Substitutions in a minibinder against a Peniophora LysM domain-containing protein

The target, a LysM domain-containing protein from an unclassified Peniophora, has the sequence: MHSSAITFGAAALFLTAAPSALAAGPRPECTYEVNTIKPTDTCSTISAWSEVSVSTIESLNPGIECNTPGMGVSSVCLQQILLPCTLNATAWESTCNDLAGEYQLSTDQFVQLNDNVNAACSNLIAGEPYCVSTAECYPGNHVPYC

The starting design, a minibinder of 69 residues, is: MRTRKERKRRYAYRFMARKIVKRYRREGKILTEEEFLEVMMRKALRAKGMSDEKLSRRIIKEIYEYEVN

Computed backbone of the complex, before any changes:
């Protein structure tokens, strides 16, 4: 009741960690990054040549100082892929081959979906969730990008 | 077989290509392979992991055939 002043009462519960979704949620990854920032760079100058809007630059780079020379950063992300993992599988006692095969993925596709798994599959951690489906790479889909 | 590094790089090139194609179509312009390559290289030159000109040209030509043609 003490925090019940929150509209809909849901805000107090929002401070409770969103349990399962965040643990298995998307893993954002910057795929288009400027990592040599010039003293003359601003969000507008980067936007002009990259064709990425200033608002997108601000969204992808929290805290960026868009109008200060050099923007206060050492790099600027221009595209972040949220690999929206639509299904996770737990690697209890599975190898990459077993886990990938269960979801009709090749081992290579599985490794491509999980940036924390090396090609030798030597760093799979038992009990950790791994992605086995996204919008672009899902069971039975063998498009060139996967 | 494509490595994770190669996959990430191709996402970036595909992103750049879709923006260019959408703009050219909106403006009623014909996008030739040479113009596509020039614009794409300009976007890639300052990007991490995309400064290898020979590799980038090869990937960009592949993307042109897939996304533009």
């Amino acid at each position: 009741m003490h925090s019940s002043a929150i509209t809909f009462g849901a805000a107090a519960l929002f401070l409770t960690a969103a349990p399962s979704a965040l643990a298995a949620g998307p893993r954002p990854e910057c795929t288009y990054e400027v990592n040599t920032i010039k003293p003359t760079d601003t969000c507008s100058t980067i936007s002009a040549w990259s064709e990425v809007s200033v608002s997108t630059i601000e969204s992808l780079n929290p805290g960026i100082e868009c109008n200060t020379p050099g923007m206060g950063v050492s790099s600027v992300c221009l595209q972040q892929i949220l690999l929206p993992c639509t299904l996770n599988a737990t690697a209890w006692e599975s190898t990459c081959n077993d886990l990938a095969g269960e979801y009709q993925l090749s081992t290579d596709q599985f490794v491509q979906l999980n940036d924390n798994v090396n090609a030798a599959c030597s760093n799979l951690i038992a009990g950790e969730p791994y992605c086995v489906s996204t919008a672009e790479c899902y069971p039975g889909n063998h498009v060139p990008y996967c | 077989m494509r490595t994770r590094k190669e996959r990430k790089r191709r996402y970036a090139y595909r992103f750049m290509a879709r923006k260019i194609v959408k703009r050219y179509r909106r403006e009623g312009k014909i996008l030739t392979e040479e113009e596509f390559l020039e614009v794409m290289m300009r976007k890639a030159l300052r990007a991490k992991g995309m400064s290898d000109e020979k590799l980038s040209r090869r990937i960009i030509k592949e993307i042109y055939e897939y996304e533009v043609n």

The site combines the target's strand residues Thr31 to Val34, helical Trp49 and nearby Val52, Gln79 and Ile81 with the acidic Glu29, Asp41 and Glu51. The binder meets it with its first helix, its second helix and the loop that follows. All structures and binding effects described here come from computation, not experiment. Each candidate is compared with the baseline, the best design up to that point.

The first candidate, M40A+N69Q, comes out ahead in the prediction and becomes the baseline. Neither position touches the target steadily before or after, so any effect is presumably indirect. The binder resettles: its Arg26 gains a salt bridge to target Glu51 and its Met50 reaches target Tyr32, while its Lys43 gives up bonds to Tyr32, Ser50 and Glu51.

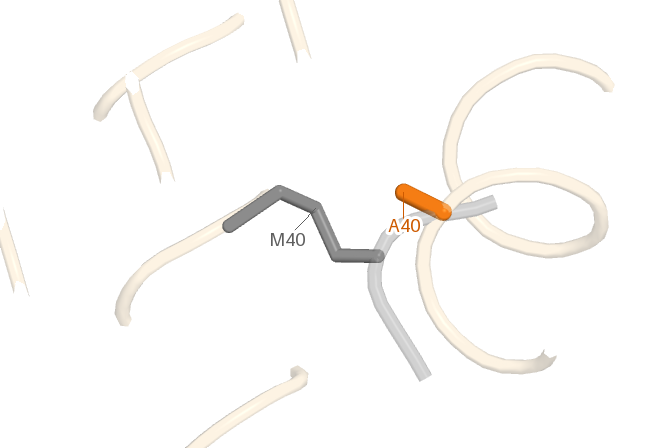
M40A, with no target residue near enough to draw; in all close-ups, old side chains are gray, new ones orange and target residues blue. Each close-up shows one of several predicted models, with close polar atoms joined by dashes; some don't hold up in repeat predictions, and the text doesn't count them.

M16I+R25K+K43L is predicted to weaken binding greatly, leaving no reliable pose. In the baseline, binder Met16 rests on target Tyr32, Arg25 has no lasting contact, and Lys43 lies against target Trp49 and hydrogen-bonds to its backbone. Leucine cannot donate that bond, a plausible cause.

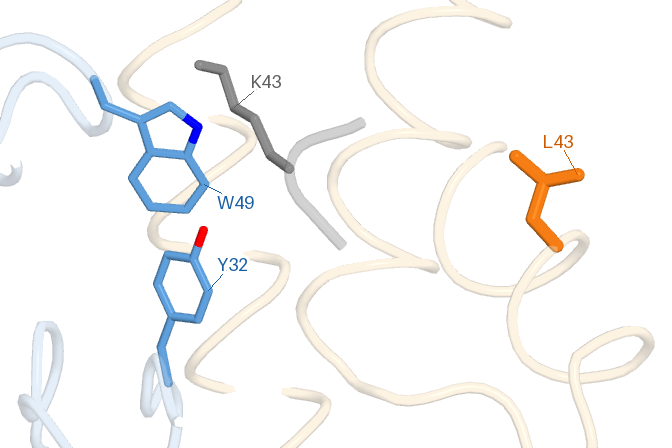
K43L superposed on the baseline pose, with target Tyr32 and Trp49.

With Y11A+A12E+L45Y, predicted binding is sharply reduced and the placement becomes uncertain. Alanine removes the binder ring covering target Thr31, Ile81 and Leu83, while glutamate puts a charge where Ala12 meets target Tyr32. Either could be costly, as could enlarging binder Leu45, which only grazes target Thr36.

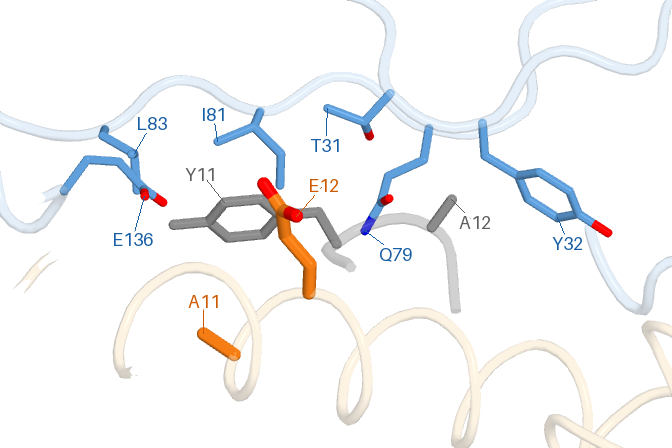
Y11A+A12E superposed on the baseline pose, with target Thr31, Tyr32, Ile81 and Leu83.

F15L+A47S falls far behind in the prediction, with no dependable binding mode. Binder Phe15 spans target Tyr32, Val52 and Gln79, a surface that leucine may fill less well. Serine also adds a polar group where binder Ala47 touches the Tyr32 ring.

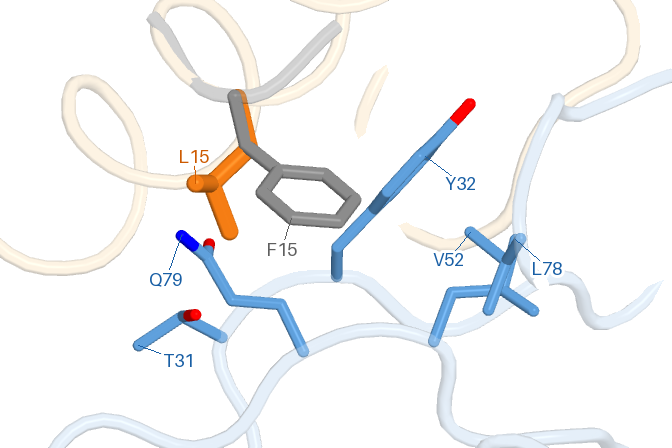
F15L superposed on the baseline pose, with target Tyr32, Val52 and Gln79.

R26L+K43E is predicted to bind much more weakly, and no trustworthy pose emerges. Leucine cannot keep binder Arg26's salt bridge to target Glu51. Glutamate at binder position 43 cannot donate to the target's Trp49 backbone and may be repelled by Glu51.

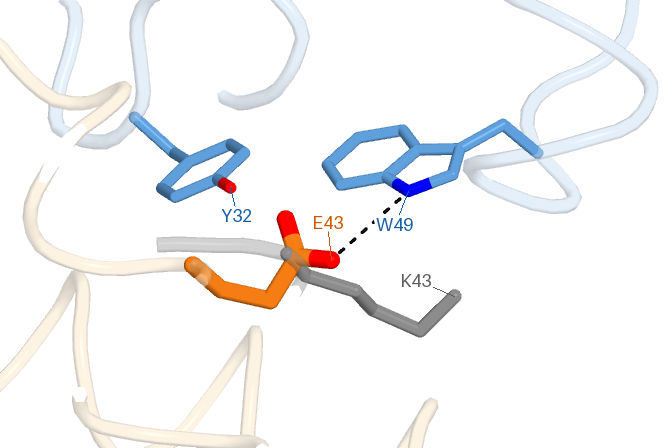
K43E, with target Tyr32 and Trp49.

For K19Q+K48F, predicted binding is greatly reduced. Binder Gln19 keeps lysine's hydrogen bond to the target's Glu51 backbone but no longer packs against that residue. Phe48 lies on target Tyr32, abandoning the packing and backbone hydrogen bonds that binder Lys48 makes with Glu33 and Asn35. New contacts near the binder's N-terminus apparently do not compensate.

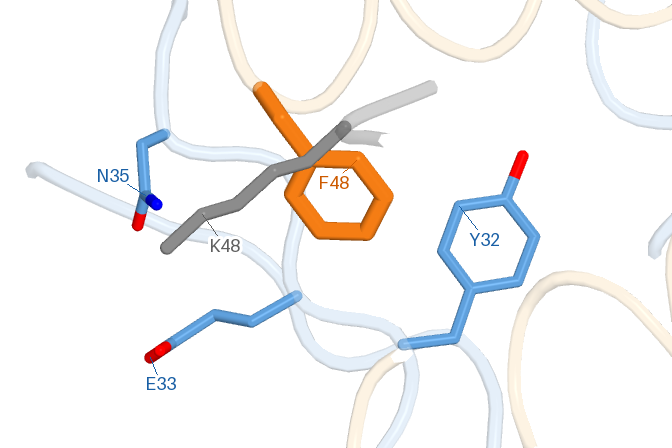
K48F, with target Tyr32, Glu33 and Asn35.

Y11I+M16I+R18K is predicted to strengthen binding and is carried forward. Binder Ile11 still covers target Thr31 and Ile81, though not Leu83, so an aromatic ring appears unnecessary there. Ile16 retains methionine's contact with target Tyr32, and Lys18 loses arginine's marginal touch on Gln79. As the pose adjusts, binder Lys43 regains its backbone bond to Tyr32, while Met50 slips away from that residue. Compact branched side chains may fit these nonpolar surfaces better, but no substitution can be credited alone.

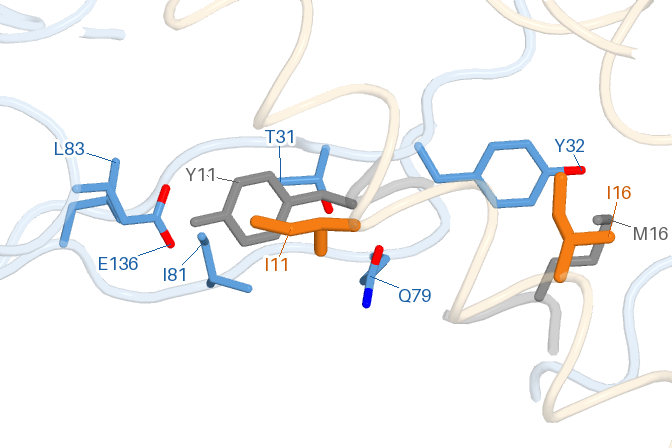
Y11I+M16I, with target Thr31, Tyr32, Ile81 and Leu83.

Against this baseline, R4N+I11V+A47K comes out far behind in the prediction and has no convincing pose. Asparagine forfeits binder Arg4's salt bridge to target Glu29, valine offers Thr31 and Ile81 less surface, and lysine may crowd Tyr32.

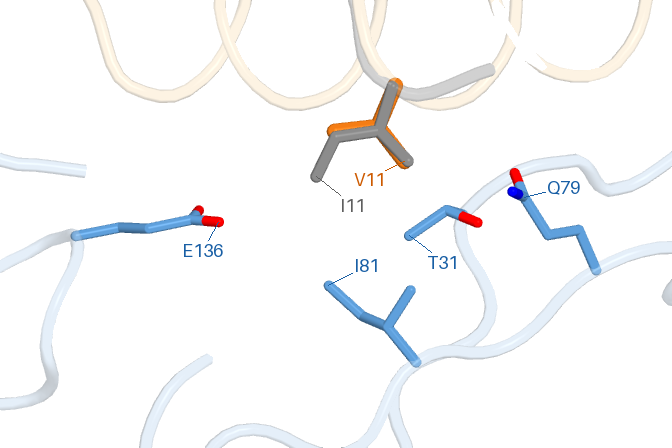
I11V superposed on the baseline pose, with target Thr31 and Ile81.

R4H+K48I is predicted to bind more weakly. Binder His4 makes a hydrogen bond to target Glu29 in place of the salt bridge and loses contact with Cys146. Binder Ile48 keeps the backbone bond to target Asn35 but leaves Glu33 for Tyr32, much as phenylalanine does.

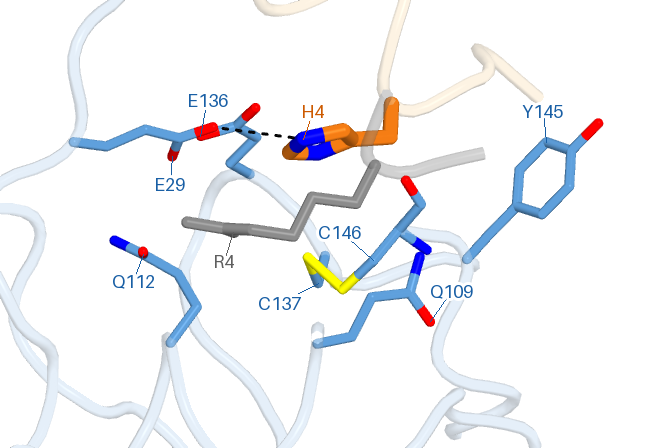
R4H, with target Glu29 and Cys146.

M1F+A47E greatly reduces predicted binding, and the binder cannot be placed with confidence. Because binder Met1 has no stable contact, the likelier cause is glutamate at position 47, which brings bulk and charge against target Tyr32, near the acidic Glu33.

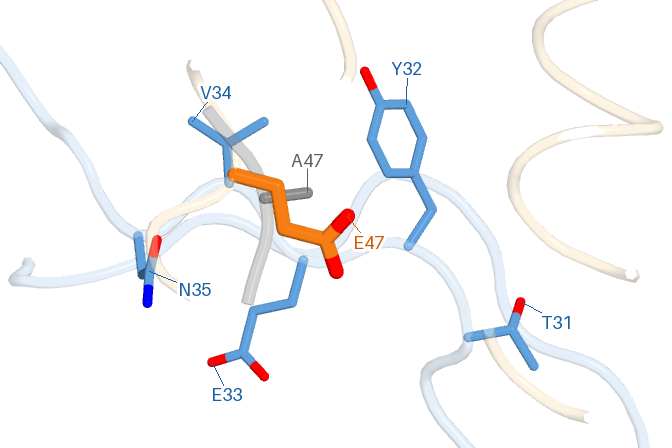
A47E superposed on the baseline pose, with target Tyr32 and Glu33.

The prediction puts R4Q+R7N+K48Y far behind. Binder Gln4 loses target Glu29, and Asn7 merely brushes Glu136, whose backbone Arg7 hydrogen-bonds to in the baseline. Binder Tyr48 lies on target Tyr32 and bonds to the backbone of Thr31 and Glu33, but the original main-chain bonds to Glu33 and Asn35 disappear. Losing these along with three positive charges probably outweighs the gains.

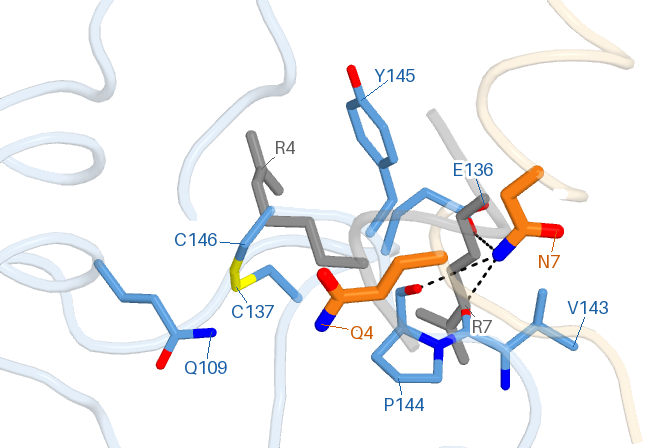
R4Q+R7N, with target Glu136 and Cys146.

K8Y+A12V is predicted to weaken binding considerably. Binder Tyr8 still contacts target Glu29 and Thr31 but cannot form lysine's salt bridge. Val12 touches Thr31 as well as Tyr32, and its bulk may displace the binder, whose Arg46 and Lys48 lose backbone bonds to target Thr36 and Asn35.

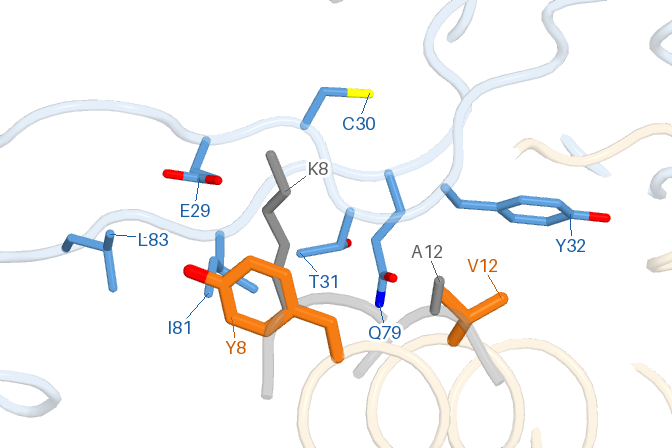
K8Y+A12V, with target Glu29, Thr31 and Tyr32.

K43R+A47K is predicted to bind far more weakly, with no well-defined pose. Arginine preserves the charge of binder Lys43, though perhaps not its fit against target Trp49. Lysine again replaces the small binder Ala47 beside target Tyr32, making crowding a recurring suspect.

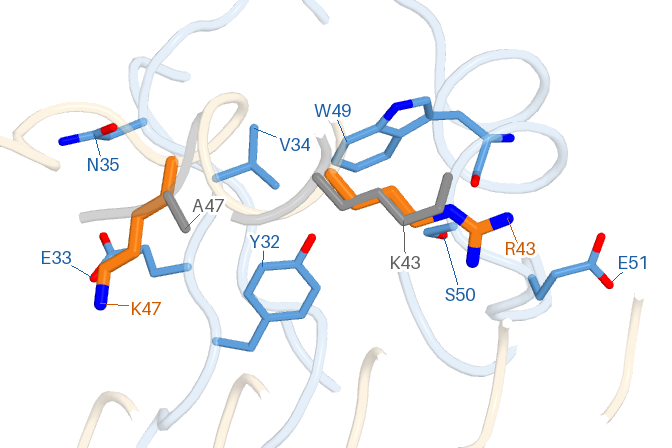
K43R+A47K superposed on the baseline pose, with target Tyr32 and Trp49.

K8R+R46Q leaves predicted binding essentially unchanged, and the baseline stays. Binder Arg8 preserves the salt bridge to target Glu29. Gln46 keeps only the Trp49 contact, losing arginine's links to target Val34, Asn35, Thr36 and Asp41. Relief from the like charge of target Lys38, or a new bridge from binder Lys43 to Glu51, may offset this, but the contacts do not settle the matter.

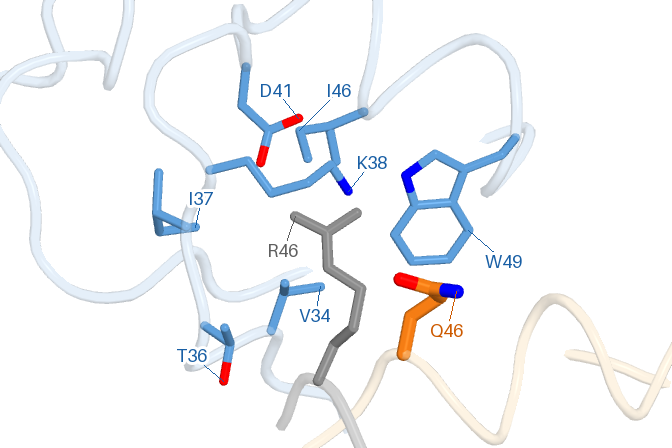
R46Q, with target Val34, Thr36, Lys38, Asp41 and Trp49.

With R46K+A47I, predicted binding is strongly reduced. Binder Lys46 retains target Asn35 and Trp49 but loses Thr36 and Asp41. Ile47 reaches Glu33 and Trp49 in addition to Tyr32, yet the pose moves and binder Lys48 loses its bond to Asn35. Since the preceding candidate tolerates losing Arg46, the bulk at position 47 is the more probable cause.

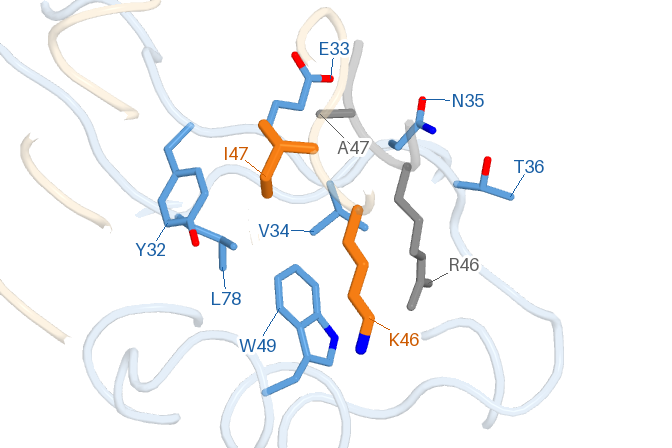
R46K+A47I, with target Tyr32, Glu33, Asn35, Thr36 and Trp49.

R25K+M50L improves predicted binding and is kept. Binder position 25 remains out of steady contact, whereas Leu50 settles against target Tyr32, which methionine only skims. This added nonpolar packing is the likely benefit. With M16I and R25K each now present in an improved design, K43L becomes the chief suspect in the candidate that combines all three.

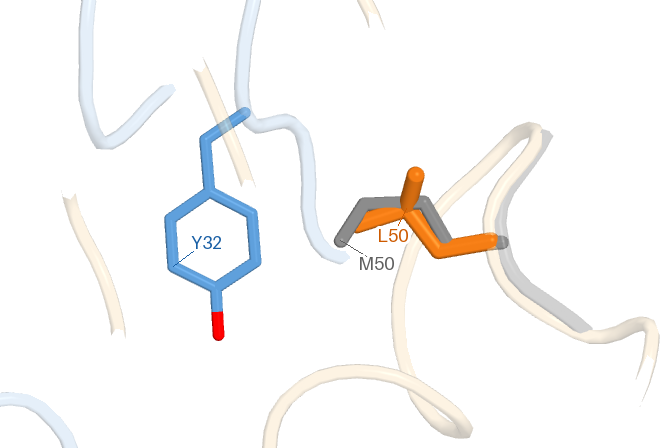
M50L, with the previous binder superposed on the new pose, beside target Tyr32.

The best design overall carries Y11I+M16I+R18K+R25K+M40A+M50L+N69Q. It has a confidently modelled interface and is predicted to bind far more tightly than the start. Its sequence is: MRTRKERKRRIAYRFIAKKIVKRYKREGKILTEEEFLEVAMRKALRAKGLSDEKLSRRIIKEIYEYEVQ

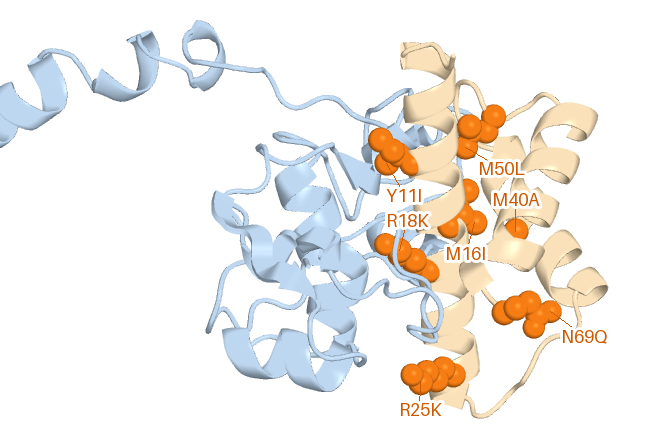
The final complex, with the target pale blue, the binder pale orange and side chains that differ from the start as orange spheres.

The predictions favor a binder that surrounds target Tyr32 with nonpolar side chains of suitable size: alanine at 12 and 47, phenylalanine at 15, isoleucine at 16 and leucine at 50, with Ile11 covering target Thr31 and Ile81. Around this core they favor positive charge, with binder Arg4 and lysine or arginine at 8 facing target Glu29, and Lys19, Arg23 and Arg26 facing Glu51. Binder Lys43 is best kept against target Trp49, and Lys48 along Glu33 and Asn35, whereas Arg46 appears replaceable despite its extensive contacts. Although the substitutions all come in combination, the pattern argues against enlarging binder position 12 or 47, shrinking 11 or 15, putting hydrophobic or aromatic residues at 48, and removing the positive charges that face the target's glutamates.